User: A tryptophan sits on one helix of the binding site, near an arginine, a leucine and a lysine. The target is a DUF86 domain-containing protein from Bacteroidota, and the binder is a nanobody.

Target: MPPKEVLKYILDIESLIKELENVISLHAGDYTKFSSNFMAVRTVERDLEIIGEAVRKLKEIDPHLKISGYKQIIGLRNMIVHAYDSIDPTTLWRILLKDIPVLKEEIKEIKK

Starting nanobody: EVQLVESGGGLVQAGGSLRLSCVASGIDLSRDLMAWYRQPPGNERDWVATIARDRIFYADSVKGRFTVSRDNAKNTLYLQMNSLEPEDTATYYCWDLDEEIWGQGTLVTVSS

The predicted pose of the binder on its target:
Amino acid sequence: MPPKEVLKYILDIESLIKELENVISLHAGDYTKFSSNFMAVRTVERDLEIIGEAVRKLKEIDPHLKISGYKQIIGLRNMIVHAYDSIDPTTLWRILLKDIPVLKEEIKEIKK
Amino acid sequence: EVQLVESGGGLVQAGGSLRLSCVASGIDLSRDLMAWYRQPPGNERDWVATIARDRIFYADSVKGRFTVSRDNAKNTLYLQMNSLEPEDTATYYCWDLDEEIWGQGTLVTVSS
């Protein structure tokens, strides 16, 4: 059983991943459909920003937590927060399809 | 120089099969998010399939008939197309999202 502080961030991340999975379901693997749907792009941007902050907080609390893609996820959050221009949808899509599924499984393991 | 070169297109009768190849040079495609798109004559480019790590997504219109695979030793992405229909007639393009490059395309014509 993880500490309550860790569990809070875990549950927040799980909720956001469910929202991202809905975005994936609407677009499957079709990047061109995703990138032309600005509402989906904006939703993913916001969700990945919040996830990145939660991951950053988790690593601050317990640096030994296994979150193998944390550098990519935190790096994206930093780009979103500090970017004057919008984030390239290819960057969002790459993280959504390559890193988020790994994060989902790792979060399940931490929750146990 | 980074290049993707598709091959294996041709004329085939309905119900037939073809295997398309996308050979990469100047990059290692083994970890990249790769996709197949197709452009029917006089139409816009449509998504066919995507491979992201060990996940593969297919458009509903090709699911069960097409299979994507990757041969890392040959730095090649494949599209095995079975049970071909006239509606599959198109120029097929390989796309590497990580490198943001497209191949030149290979024409597939399915006759009735």

How do they meet?

Advisor: All structures and binding effects here are computed, so they may be mistaken. Numbering runs sequentially along each chain, with no antibody scheme.

That tryptophan is the target's W93, and its neighbors R94, L97 and K98 face the nanobody's CDR loops. Another target stretch, A28 to T32, meets framework residues Y37 and W47, along with parts of CDR2 and CDR3. Mutations are always in the nanobody, and each variant is compared with the parent sequence, the best design so far.

User: What happens with R to G at position 55 and D to Y at position 98?

Advisor: Predicted affinity falls sharply, and no reliable binding pose emerges. In CDR2, R55 only grazes the target's P101, but D98 in CDR3 forms a salt bridge with the target's K98. Losing that charge pair may be the larger cost.

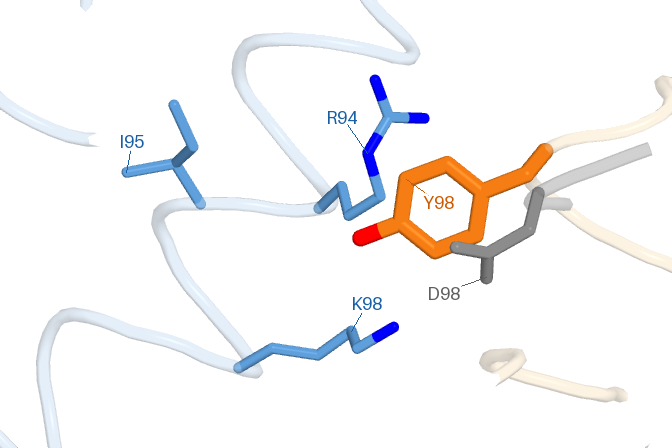
D to Y at position 98, overlaid on the earlier pose near target R94, I95 and K98, with old side chain gray, new orange and target blue. Dashes in these pictures mark polar contacts in a single prediction; some don't hold up in repeat predictions, and the text doesn't count them.

User: And R to N at position 31 with F to W at position 57?

Advisor: This pair is expected to enhance affinity, and the variant becomes the parent sequence. In CDR1, N31 keeps the backbone hydrogen bond to the target's K98. In CDR2, W57 rests on target A28, G29 and L97, though it loses I24, and the nanobody's E100 gains a salt bridge with target R94. A broader ring may cover this patch better, or removing a positive charge near the lysine may help.

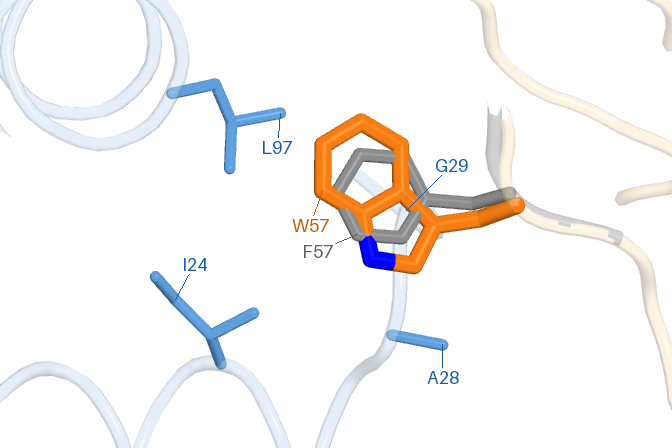
F to W at position 57, beside target I24, A28, G29 and L97.

User: What about T to E at position 50 and E to H at position 100?

Advisor: They are predicted to be very harmful, leaving the docking uncertain. T50 in CDR2 lies against the target's G29 and hydrogen-bonds to its backbone, a spot that may be too tight for glutamate. Histidine also replaces the CDR3 side chain that binds target T90 and R94.

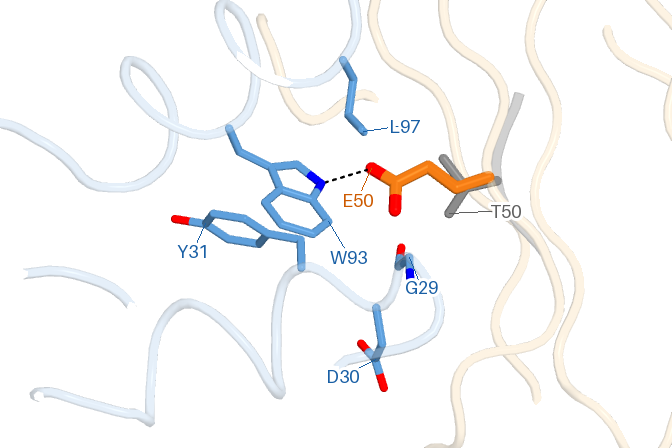
T to E at position 50, near target G29, D30 and Y31.

User: How does L to P at position 33 fare with R to F at position 55?

Advisor: The variant is expected to reduce affinity greatly and has no dependable pose. In the parent sequence, L33 in CDR1 contacts target R94 and L97, while R55 leans on target P101. Proline might distort the backbone as well as shrink the hydrophobic contact.

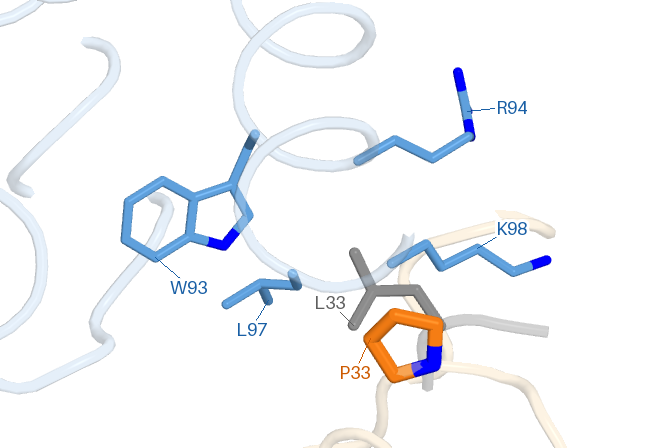
L to P at position 33, facing target R94, L97 and K98.

User: Suppose it is L to I at position 33 and R to L at position 53?

Advisor: That is predicted to be harmless, with no clear gain, so the parent sequence stays. I33 adds the target's K98 to leucine's contacts, while L53 in CDR2 loses arginine's hydrogen bond to that lysine's backbone. The effects may offset each other. The nanobody's R55 contact and E100 salt bridge also disappear.

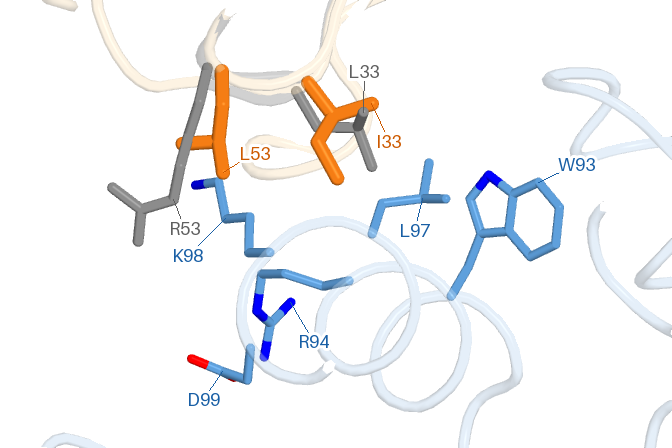
L to I at position 33 and R to L at position 53, near target R94, L97 and K98.

User: What of D to P at position 32 with L to I at position 33?

Advisor: Predicted affinity falls steeply. D32 has little contact to lose, but the nanobody's N31 and R53 both lose their hydrogen bonds to target K98, and I33 misses target R94. That arginine switches its salt bridge from the nanobody's E100 to D98. Since the previous variant tolerates isoleucine, the likelier cause is proline reshaping CDR1.

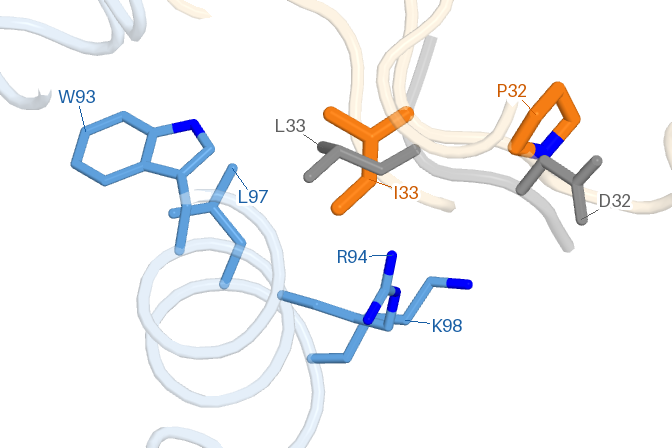
D to P at position 32 and L to I at position 33, near target R94, L97 and K98.

User: And R to K at position 55 plus D to E at position 98?

Advisor: These are predicted to be harmful, although both preserve charge. The nanobody's E98 still contacts target R94 and pairs with K98, but K55 leaves target P101, and the E100 salt bridge goes. These modest contact changes do not clearly explain the decline.

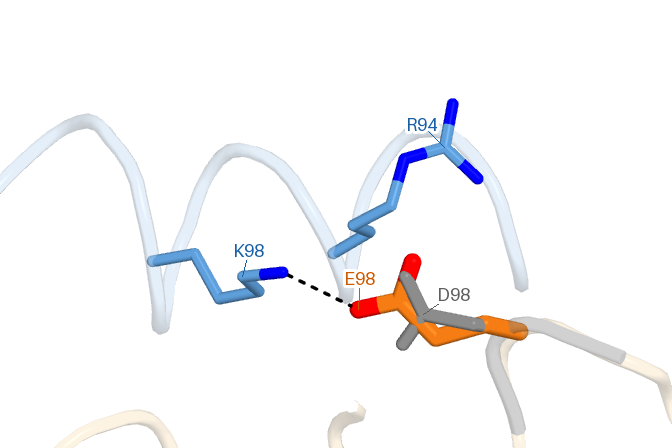
D to E at position 98, beside target R94 and K98.

User: What follows from R to E at position 53 and W to Y at position 57?

Advisor: Predicted affinity falls. E53 only brushes the target's K98, losing the backbone hydrogen bond, and the smaller Y57 no longer reaches target A28. New hydrogen bonds from the nanobody's R55 to the backbone of target L97 and K98 apparently do not compensate.

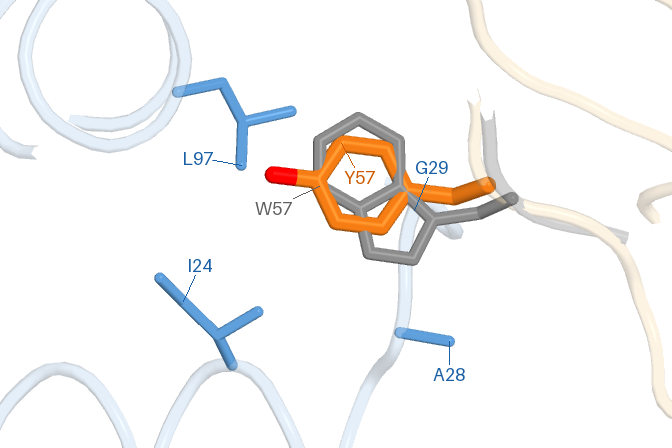
W to Y at position 57, near target A28, G29 and L97.

User: How about D to W at position 32 and L to F at position 97?

Advisor: A large fall in affinity is predicted, with no convincing complex. The nanobody's L97, in CDR3, nestles among target Y31, T90, W93 and R94, and a rigid ring may not fit there. The bulky tryptophan could also disturb CDR1.

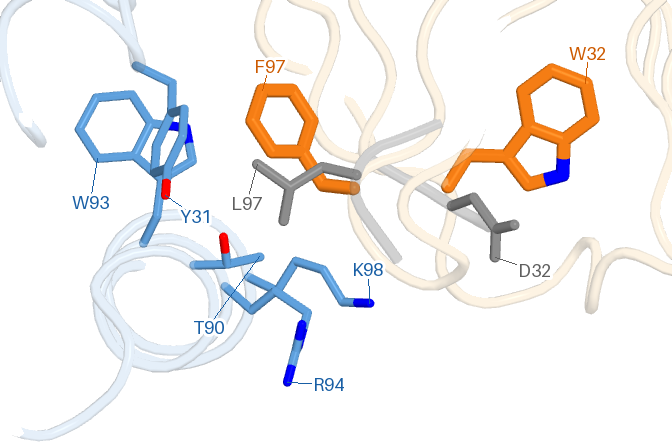
D to W at position 32 and L to F at position 97, near target Y31, W93, R94 and K98.

User: What does T to Q at position 50 do with W to N at position 57?

Advisor: The combination is predicted to be severely harmful, and the pose is unresolved. Both original side chains cover the target's G29. Glutamine may crowd it, while small, polar asparagine gives up the broad ring surface.

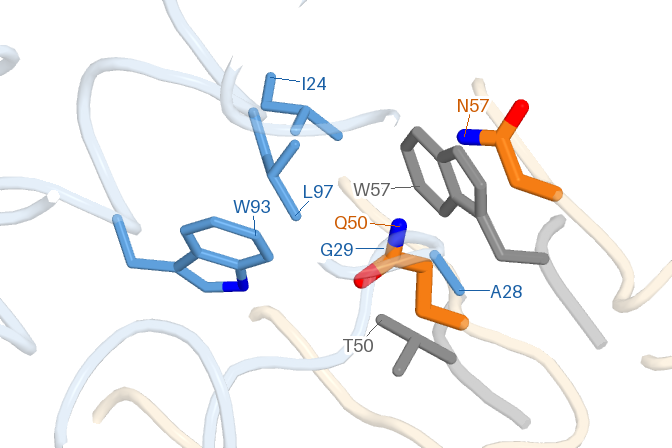
T to Q at position 50 and W to N at position 57, around target A28, G29 and L97.

User: And R to D at position 53 with E to Y at position 100?

Advisor: These mutations are expected to reduce affinity. D53 gains a salt bridge with target K98, but the nanobody's D98 loses its own. Y100 escapes the like charge of target D88, yet gives up glutamate's bonds to target T90 and R94. The new charge pair seems only to replace an old one.

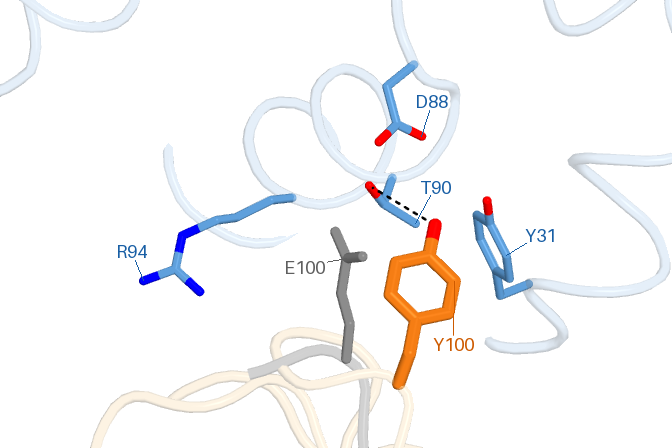
E to Y at position 100, near target Y31, D88, T90 and R94.

User: What about L to Y at position 33 and R to Q at position 53?

Advisor: Predicted affinity falls a long way, and the nanobody cannot be placed with confidence. Tyrosine may be too large where leucine meets target R94 and L97. Glutamine replaces the arginine bonded to target K98, though that bond is dispensable in the earlier leucine variant.

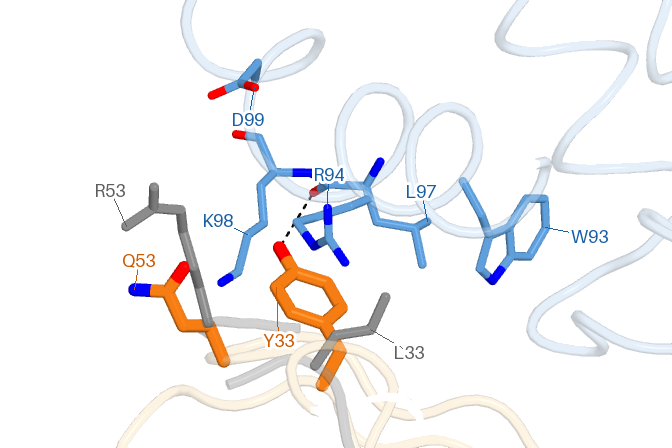
L to Y at position 33 and R to Q at position 53, near target R94, L97 and K98.

User: How do L to Y at position 97 and D to L at position 98 fare?

Advisor: They are expected to reduce affinity drastically, with no trustworthy pose. Tyrosine may overfill the space beside target W93, and leucine cannot form a salt bridge with target K98. Either could be responsible.

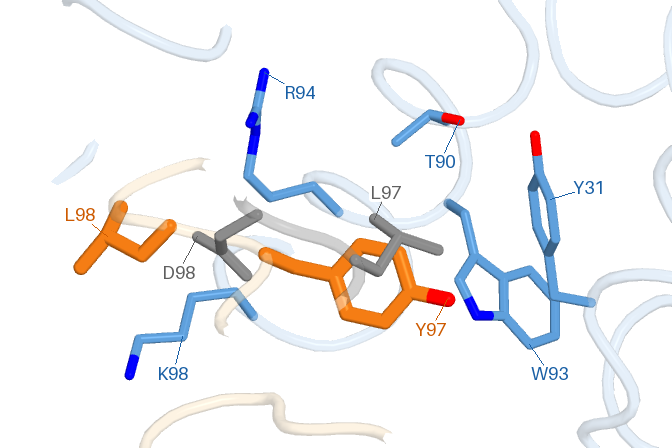
L to Y at position 97 and D to L at position 98, near target Y31, W93, R94 and K98.

User: And L to I at position 33 with A to V at position 52?

Advisor: Predicted affinity rises, making this variant the new parent sequence. I33 contacts target R94, L97 and K98, and R53 now lies against that lysine while keeping its hydrogen bond. V52 in CDR2 touches target L97 and K98 only lightly. Closer packing around the lysine may outweigh losing the R55 contact and E100 salt bridge, but neither mutation can take sole credit.

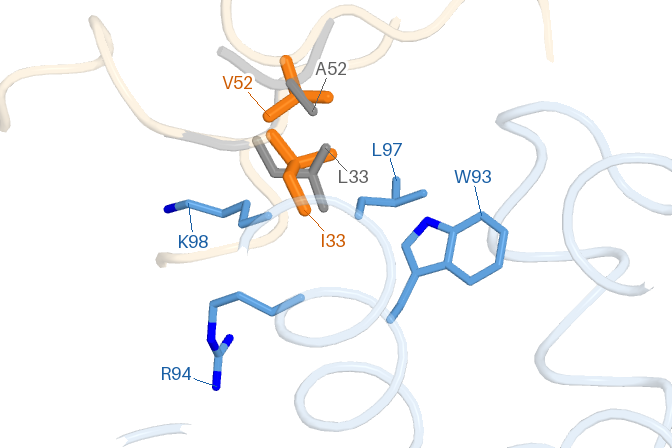
L to I at position 33 and A to V at position 52, facing target R94, L97 and K98.

User: What happens with I to V at position 33 and T to R at position 50?

Advisor: This is predicted to be very harmful, and no credible pose remains. Valine shortens a side chain that meets the target helix, and arginine is another long replacement for the threonine against target G29, again suggesting limited room.

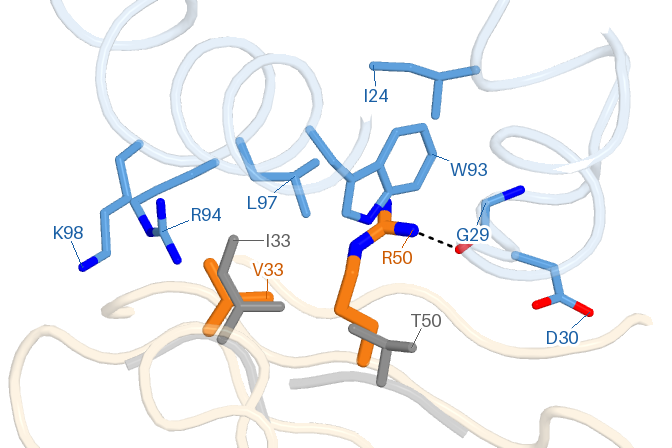
I to V at position 33 and T to R at position 50, near target G29, R94 and L97.

User: And N to H at position 31 with I to V at position 33?

Advisor: Predicted affinity falls. H31 retains the backbone hydrogen bond to target K98, but V33 loses target R94, perhaps for lack of reach. A pose survives with valine here, which points to the arginine at position 50 as the previous variant's main problem.

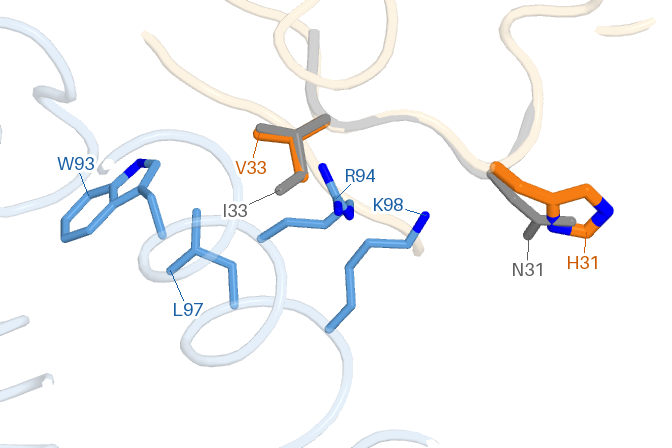
N to H at position 31 and I to V at position 33, near target R94, L97 and K98.

User: Which design comes out best, and what does this target want?

Advisor: The best carries R to N at position 31, L to I at position 33, A to V at position 52 and F to W at position 57. Its predicted affinity is far above the starting design's, with moderate confidence in the modelled interface.

Final nanobody: EVQLVESGGGLVQAGGSLRLSCVASGIDLSNDIMAWYRQPPGNERDWVATIVRDRIWYADSVKGRFTVSRDNAKNTLYLQMNSLEPEDTATYYCWDLDEEIWGQGTLVTVSS

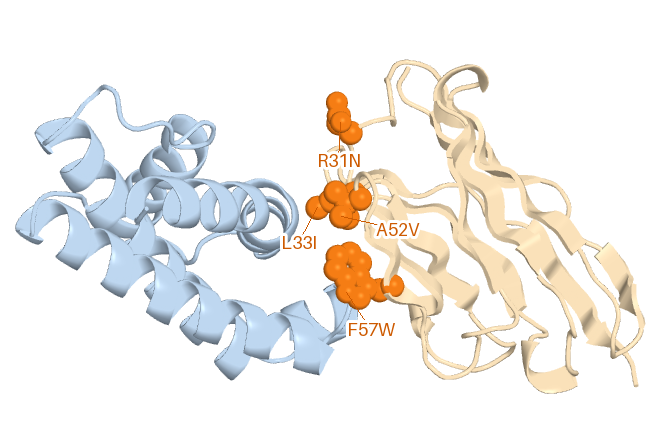
The final complex, with target pale blue, nanobody pale orange and mutated side chains as orange spheres.

Because the mutations come in pairs, single-position preferences are inferences. Along the target's W93 to K98 stretch, the predictions favor medium aliphatic side chains, the nanobody's I33 and L97, with V52 at the edge. Around the target's K98, they favor hydrogen bonds from N31 and R53 and a short acid at nanobody position 98.

Over the target's A28 to T32, they favor a small hydroxyl side chain at position 50 and tryptophan at 57. The nanobody's Y37, W47 and W95 also contact this stretch, but are never varied. Its E100 keeps a hydrogen bond to target T90, while the salt bridge to R94 appears optional.

The predictions argue against proline at nanobody positions 32 and 33, aromatic rings at 33 and 97, long side chains at 50, and removing the negative charge at 98.